The nanobody covers a surface of its target, a YCII-related domain-containing protein from Bacillales, where several loops meet a helix. The loops offer exposed backbone groups and a lysine, while the helix presents a leucine between two glutamates.

Target sequence: MRSFLVLLGNKQTGSLREDLLEQHVQHLEAMSRLGCLRLCGPFTDGDGAVMVFSGRSAEEVEDWVMQDPFIKERYYASYDIKEFTEANESNRWLMGEPEA

Starting nanobody: DVQLVESGGGSVQAGGSLRLSCAASGKTRYLAVMGWFRQAPGKEREGVAAGNRYTGNTYYADSVKGRFTVSLDNAENTVYLQMNSLKPEDTALYYCAATLQEISSDIRADEFGYWGQGTQVTVSS

Structure prediction before any mutation:
Amino acid sequence: MRSFLVLLGNKQTGSLREDLLEQHVQHLEAMSRLGCLRLCGPFTDGDGAVMVFSGRSAEEVEDWVMQDPFIKERYYASYDIKEFTEANESNRWLMGEPEA
Amino acid sequence: DVQLVESGGGSVQAGGSLRLSCAASGKTRYLAVMGWFRQAPGKEREGVAAGNRYTGNTYYADSVKGRFTVSLDNAENTVYLQMNSLKPEDTALYYCAATLQEISSDIRADEFGYWGQGTQVTVSS
């Protein structure tokens, strides 16, 4: 599985409708149950959000992003997707094997 | 639906203190930010203070920093405004407001979807 960062931007002016939020949360729950969504949340400056997906390709992740009610209804008018390699303790922060 | 009910307004002399309360009822599960606006006669409504119930972030208008403190009681779905060192220019109708989204730091009214009816604060010289 490959890791993808998604940056959502250009938030719609005005207040967020409750029904749109509920539809978005249902999308998030579905992605989480499938093991596709690792984390997400809005930026603290009030415009934009981050999502981190596990997927097989950028095209697959873009399909999931386009099905998000926040994207379909243009609550966020733009998104960027960038693949990354996760560094963590299990892969030794992307360090090679120690020399013998 | 969400309903907001303010209390705690009144009259006080300059230098005094008041504490406003606003209780939210109804479908409060998704409320992210609660806060306070005010409107003096002949002036535009302005943001005063707000807090995000999940992150703990707080926001203040420059004119009230150091004098007013916003706080939230998430168990009671209540936001408070402690107003100290009150000045005559703080006289206004104070509105409780809430929104389902994170807000910008300048506390814009168009980002809030739920509003109370207001409570009057009067500060005499």

Numbering is sequential along each chain and follows no antibody scheme. The structures and the effect of every replacement are inferred by computation, not measured. Each trial is made on the baseline, the best design so far, and compared with it.

Trial 1. Binder Glu102, in CDR3, hydrogen-bonds through its backbone to target Lys11 and rests against Thr44 and Gly46, while binder Tyr114 grazes target Glu18. What do E102R and Y114N do?

Prediction: The pair is predicted to diminish binding sharply, and the nanobody has no reliable placement. Arginine may be unwelcome near the positive target Lys11, but its effect cannot be separated from the loss of the tyrosine.

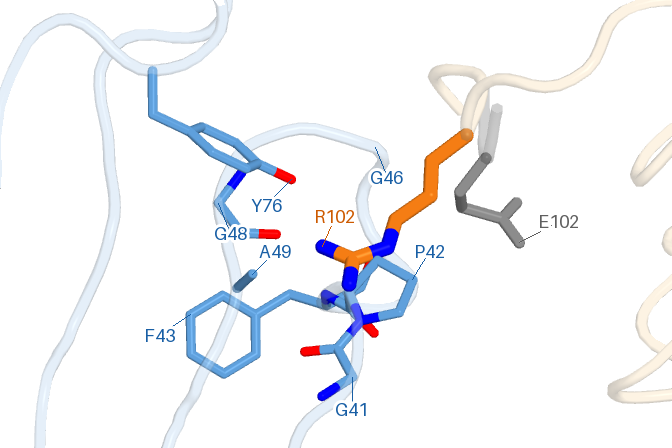
E102R is laid onto the earlier design's pose near target Pro42, Phe43 and Gly46, with the old side chain gray, the new one orange and target residues blue. Dashes in these pictures mark polar contacts in a single prediction; a bond that most other predictions lack is treated as absent in the text.

Trial 2. Phe112 in CDR3 only brushes target Ser15. What follows from F112S?

Prediction: This replacement alone is predicted to destabilize the complex greatly, leaving its arrangement uncertain. So faint a contact does not explain the result; the ring may instead support the shape of CDR3.

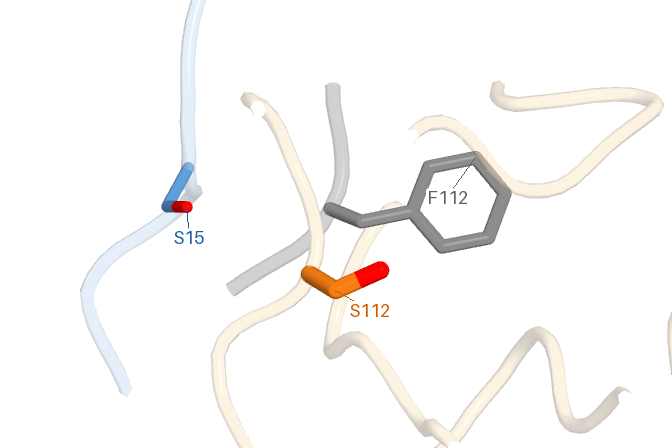
F112S is shown beside target Ser15.

Trial 3. In CDR3, Asp110 shares a backbone-to-backbone hydrogen bond with target Ser15, and Glu111 forms a salt bridge with target Lys11. How do D110Y and E111D fare?

Prediction: Binding is predicted to diminish, and the new contacts cannot be read with confidence. Aspartate keeps the charge but may be too short to reach the lysine, or the tyrosine may crowd the target loop.

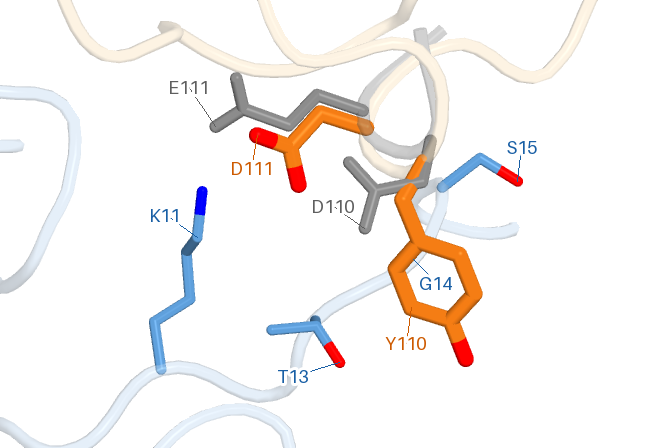
D110Y and E111D appear with target Lys11, Thr13, Gly14 and Ser15.

Trial 4. Tyr30 in CDR1 lies against target Glu18, Leu21 and Glu22, and Leu100 in CDR3 against target Leu16, Glu18 and Leu21. What happens with Y30I and L100K?

Prediction: Together they are predicted to destabilize the complex severely, and no dependable pose emerges. A charge among the target's leucines is plausibly costly, as is losing the broad ring that covers the helix.

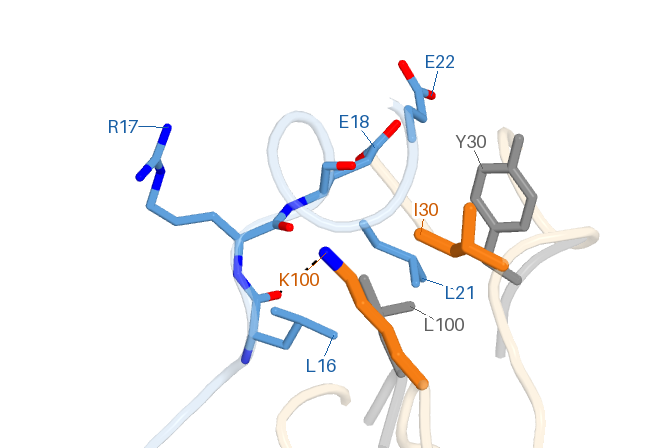
L100K and Y30I are shown with target Leu16, Glu18, Leu21 and Glu22.

Trial 5. Binder Leu100 meets target Leu16, Glu18 and Leu21, whereas Ile103 in CDR3 skims target Thr44, Asp45 and Gly46. What is the effect of L100Y with I103F?

Prediction: The replacements are predicted to diminish binding greatly, with no clear docking position. Either ring could be too bulky here, and the tyrosine hydroxyl may suit the leucine patch poorly.

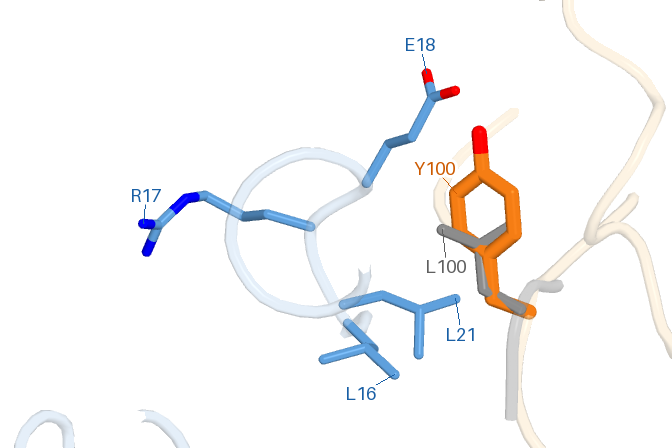
L100Y is shown with target Leu16, Arg17, Glu18 and Leu21.

Trial 6. Gln101 in CDR3 hydrogen-bonds to the backbone of target Gly14 and to Tyr75, and lies along Ser15 and Leu16. What does Q101N do?

Prediction: It is predicted to destabilize the complex strongly, and the pose becomes uncertain. Asparagine has the same amide on a side chain one carbon shorter, which suggests that reaching these partners takes glutamine's length.

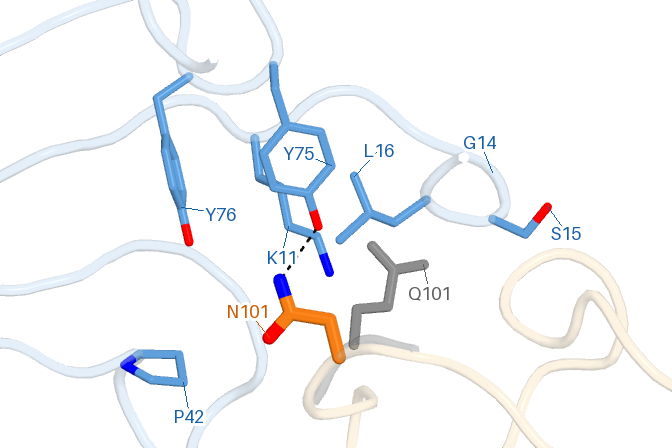
Q101N appears among target Gly14, Ser15, Leu16 and Tyr75.

Trial 7. Binder Tyr30 covers target Glu18, Leu21 and Glu22, and binder Ile103 lightly touches the target loop from Thr44 to Gly46. What comes of Y30N and I103F?

Prediction: Predicted binding is greatly diminished, without a trustworthy placement. Asparagine probably cannot cover the helix as tyrosine does, although I103F, shared with trial 5, could also be responsible.

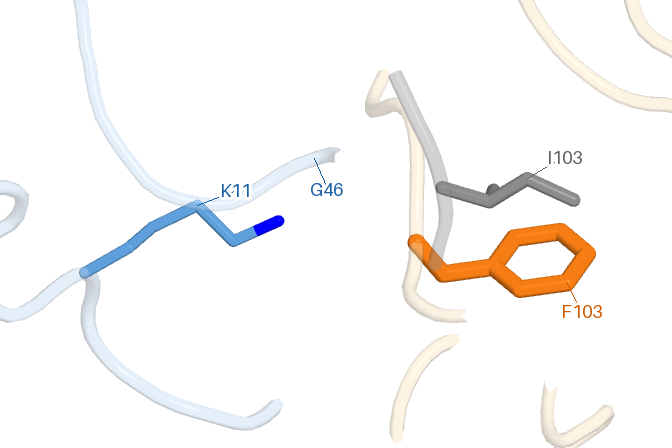
I103F is shown with target Lys11 and Gly46.

Trial 8. Lys27 in CDR1 leans on target Glu18 and forms salt bridges with it and Glu22, while binder Gln101 bonds to target Gly14 and Tyr75. How do K27G and Q101N fare?

Prediction: The complex is predicted to be heavily destabilized, its geometry unresolved. Q101N does this much alone, so the cost of removing the lysine's salt bridges remains unknown.

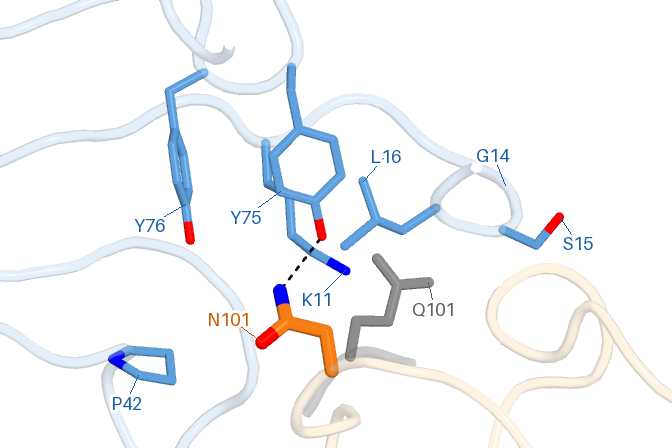
Q101N is drawn with target Lys11, Gly14, Ser15, Leu16 and Tyr75.

Trial 9. In CDR3, Ile103 has glancing contact with target Thr44, Asp45 and Gly46, as Gly113 does with target Ser15. What do I103K and G113K bring?

Prediction: The two lysines are predicted to diminish binding steeply, and no firm pose is found. The old contacts explain little, but a nonpolar side chain and a flexible glycine may help CDR3 fold.

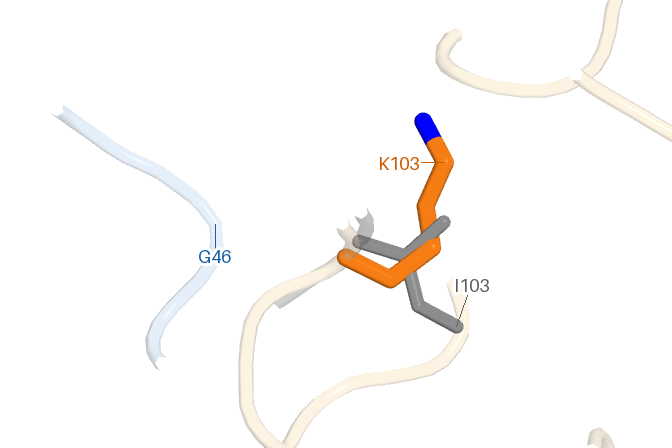
I103K is laid onto the earlier design's pose beside target Gly46.

Trial 10. Arg29 in CDR1 has no lasting contact with the target, and binder Asp110 pairs its backbone with that of target Ser15. What follows from R29S and D110E?

Prediction: They are predicted to destabilize the complex greatly, leaving the placement in doubt. The contacts give no clear reason, since glutamate keeps both the charge and the backbone groups of aspartate.

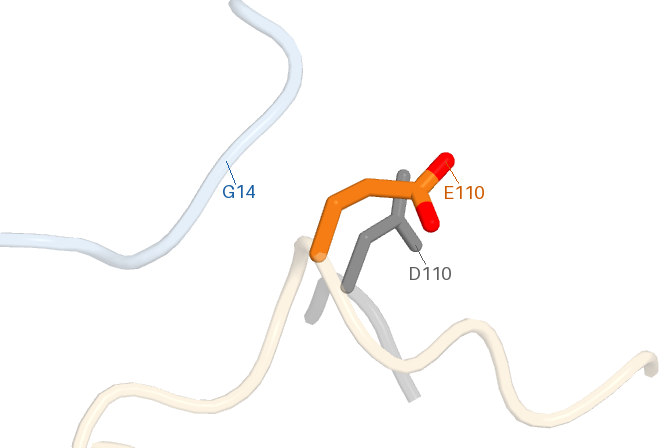
D110E is shown beside target Gly14.

Trial 11. Binder Asp110 and Gly113 both meet target Ser15, the former through its backbone hydrogen bond and the latter only faintly. What happens with D110M and G113Q?

Prediction: Binding is predicted to diminish drastically, with no interface clear enough to describe. As in trial 9, a side chain at position 113 may distort CDR3, but neither trial isolates that replacement.

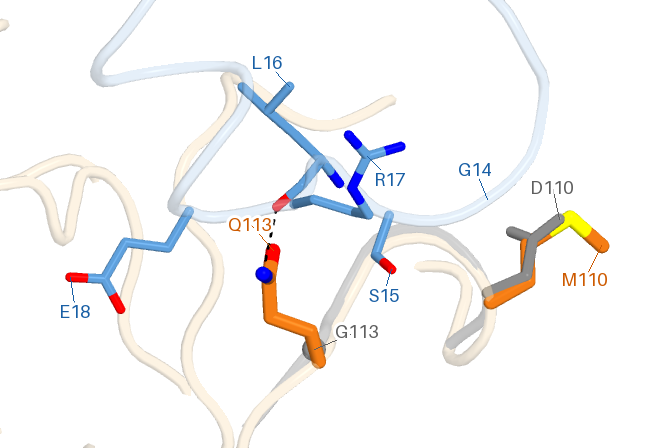
D110M and G113Q appear along the target stretch from Gly14 to Glu18.

Trial 12. Leu31 in CDR1 makes no consistent contact with the target. What does L31I do?

Prediction: This replacement is predicted to boost binding, and it joins the baseline. Ile31 has no regular target partner either, so contacts do not explain the gain. Its branching close to the backbone might steady CDR1 next to binder Tyr30.

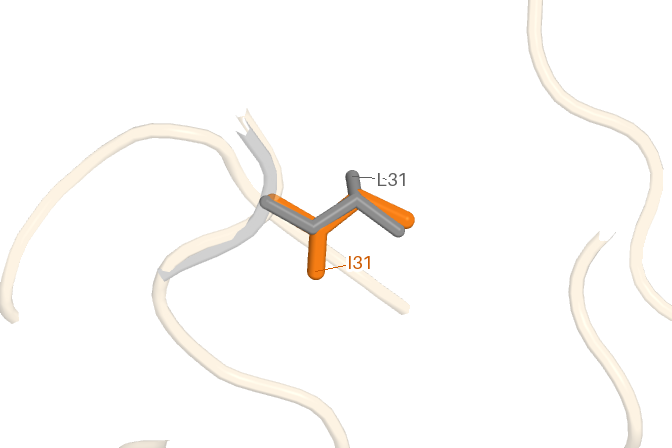
L31I is shown with no target residue close enough to be drawn.

Trial 13. Binder Leu100 nestles against target Leu16, Glu18 and Leu21. How does L100F fare?

Prediction: It is predicted to destabilize the complex, so the baseline keeps leucine. The ring still meets target Glu18 and Leu21 but loses Leu16, suggesting that in this setting it fits the patch less completely.

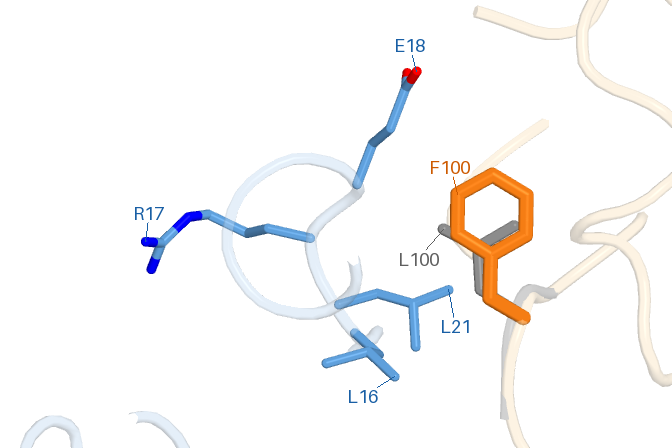
L100F is shown with target Leu16, Arg17, Glu18 and Leu21.

Trial 14. In the baseline, binder Lys27 rests on target Glu18 and forms a salt bridge with it, while binder Leu100 contacts target Leu16, Glu18 and Leu21. What is the effect of K27Y and L100N?

Prediction: The pair is predicted to diminish binding severely, and the nanobody finds no definite position. Losing the charge pair and setting a polar amide against leucines are both plausible causes.

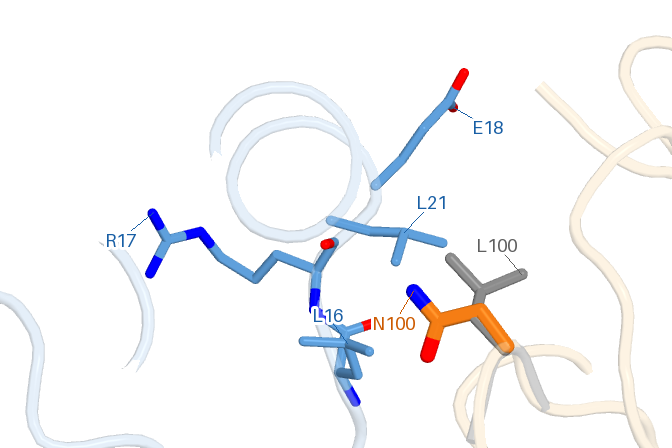
L100N is laid onto the earlier design's pose near target Leu16, Glu18 and Leu21.

Trial 15. In CDR3, Ser104 just reaches target Asp45 and Gly46, and Phe112 brushes target Ser15. What comes of S104D and F112L?

Prediction: A large destabilization of the complex is predicted, with no credible pose. The new carboxylate could repel target Asp45, and leucine, like serine in trial 2, may fail to support CDR3 as the ring does.

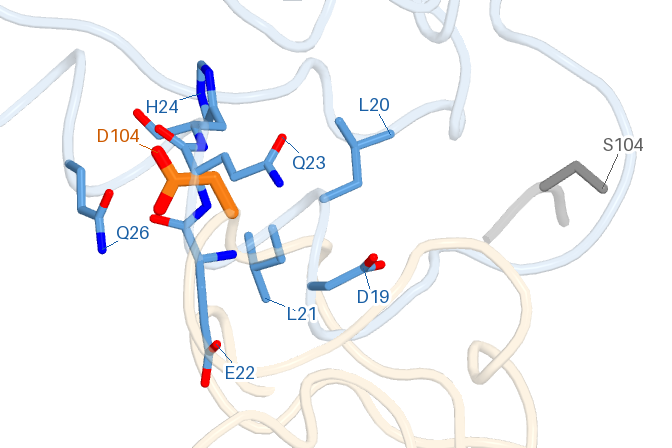
S104D is laid onto the earlier design's pose, with target residues including Asp19, Leu21, Glu22 and Gln23.

Trial 16. Binder Glu102 sits against target Thr44 and Gly46 with its backbone bonded to Lys11, and binder Glu111 forms a salt bridge with that same lysine. What do E102F and H-for-E replacement E111H do?

Prediction: They are predicted to boost binding greatly, and both enter the baseline. Phe102 keeps the backbone bond and lies against target Pro42 and Thr44, while binder Ser104 gains a backbone-to-backbone hydrogen bond with target Asp45. His111 gives up the salt bridge and only grazes target Gly14 and Ser15. An aromatic face suits proline's nonpolar ring, which may explain the gain, though this trial alone cannot divide the credit.

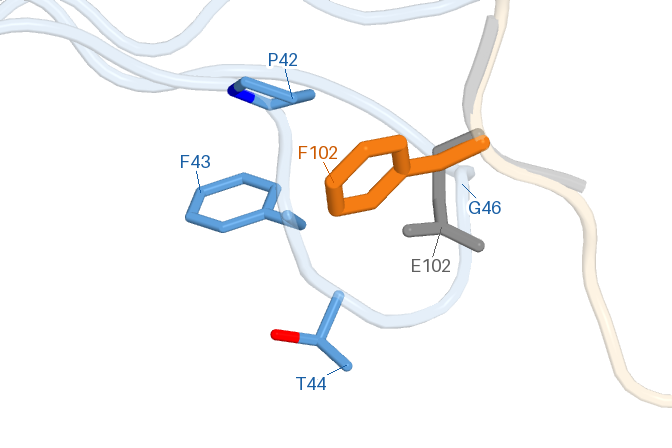
E102F is shown with target Pro42, Phe43, Thr44 and Gly46.

Trial 17. Asn57 in CDR2 lightly touches target Thr44, and binder Asp110 holds its backbone bond with target Ser15. What happens with N57Y and D110A?

Prediction: Binding is predicted to stay about the same, and neither replacement is kept. Tyr57 settles against target Thr44, and Ala110 retains the backbone bond. Binder Gln101 gains a hydrogen bond to target Lys11 but loses its packing with Ser15, and binder His111 bonds to the backbone of target Gly14. The bond at position 110 apparently needs no aspartate, although gains and losses may be cancelling.

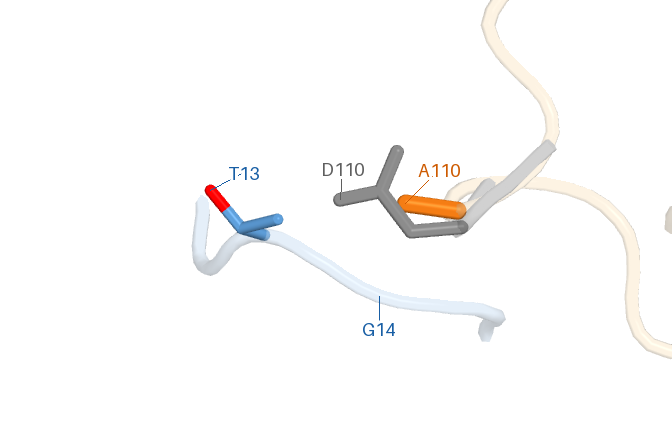
D110A appears beside target Thr13 and Gly14.

Trial 18. Binder Phe102 covers target Pro42 and Thr44 and bonds through its backbone to Lys11, while binder Ile103 skims target Thr44, Asp45 and Gly46. How do F102I and I103V fare?

Prediction: The complex is predicted to be greatly destabilized, so the baseline stands. Ile102 contacts target Pro42, Thr44 and Gly46 but loses the bond to Lys11, and Val103 keeps the same faint contacts. The hydrogen bonds from binder Ser104 to target Asp45 and from binder Tyr30 to target Glu22 disappear. Binder Gln101 trades its packing with target Ser15 for a bond to the Leu16 backbone. The pair may shift CDR3 in a way that nonpolar contact cannot make up for.

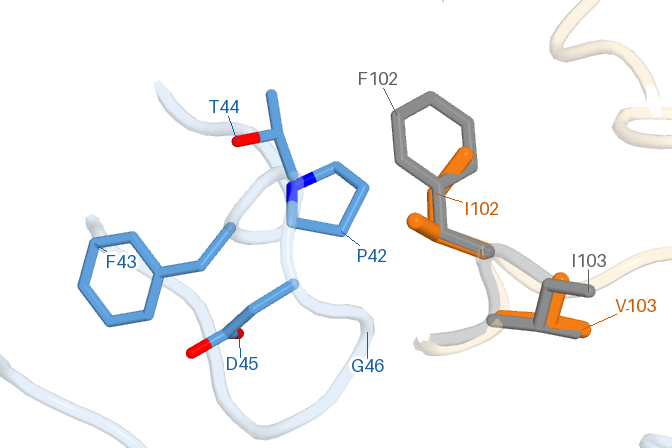
F102I and I103V are shown along the target stretch from Pro42 to Gly46.

Trial 19. Binder Leu100 lies against target Leu16, Glu18 and Leu21, and binder His111 grazes target Gly14 and Ser15. What follows from L100F and H111E?

Prediction: The pair is predicted to stabilize the complex, and both are carried forward. Glu111 restores the salt bridge with target Lys11, and Phe100 reaches target Leu16 as well as Glu18 and Leu21, although binder Ser104 loses its bond with target Asp45. Since L100F alone is unfavorable in trial 13, the salt bridge may supply the gain, or the ring may fit better with binder Phe102 present.

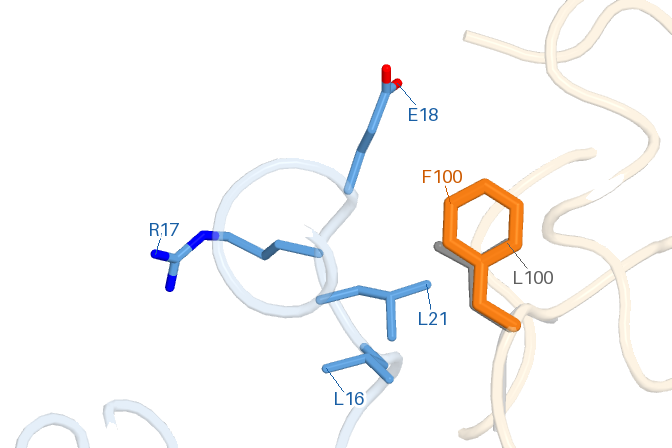
L100F is drawn with target Leu16, Arg17, Glu18 and Leu21.

The design from trial 19 is the best overall. It differs from the start by L31I, L100F and E102F, which together are predicted to boost binding greatly, and its interface is modelled with confidence.

Final nanobody: DVQLVESGGGSVQAGGSLRLSCAASGKTRYIAVMGWFRQAPGKEREGVAAGNRYTGNTYYADSVKGRFTVSLDNAENTVYLQMNSLKPEDTALYYCAATFQFISSDIRADEFGYWGQGTQVTVSS

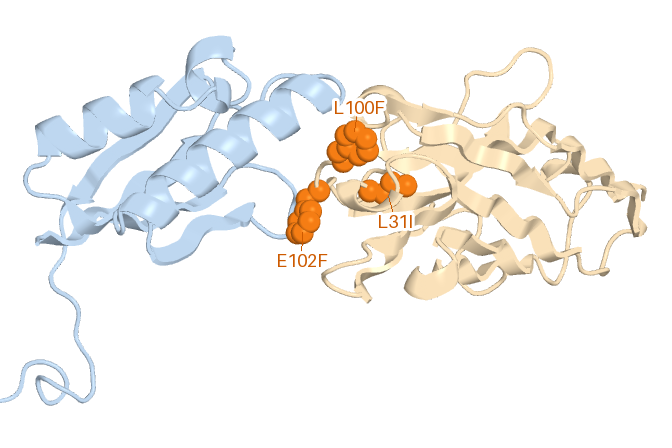
The whole final complex is shown with the target pale blue, the binder pale orange and the side chains that differ from the start as orange spheres.

The predictions favor an interface centred on binder positions 100 to 102. Position 100 wants a nonpolar side chain over target Leu16 and Leu21, with the choice of leucine or phenylalanine possibly depending on its surroundings. Position 101 wants glutamine, long enough to reach target Gly14 and Tyr75. Position 102 favors phenylalanine against target Pro42 and Thr44, with its backbone bonded to Lys11. That preference has direct support, because the final design differs from the less favorable variant of trial 13 only by E102F.

Around this core, the favored binder pairs Glu111 with target Lys11 and the backbone of position 110 with target Ser15. In CDR1 it keeps positive Lys27 and aromatic Tyr30 against the helix bearing target Glu18 and Glu22, with isoleucine at position 31. The backbone of binder Asp1 adds a hydrogen bond to target Glu18.

The predictions argue against shortening binder Gln101 or stripping the ring from Phe112. Less certainly, because the evidence comes from paired replacements, they disfavor polar or charged residues at binder position 100, arginine or isoleucine at 102, and changes to Tyr30, Ile103 or Gly113. Even a CDR3 residue that hardly meets the target may be holding its neighbors in place.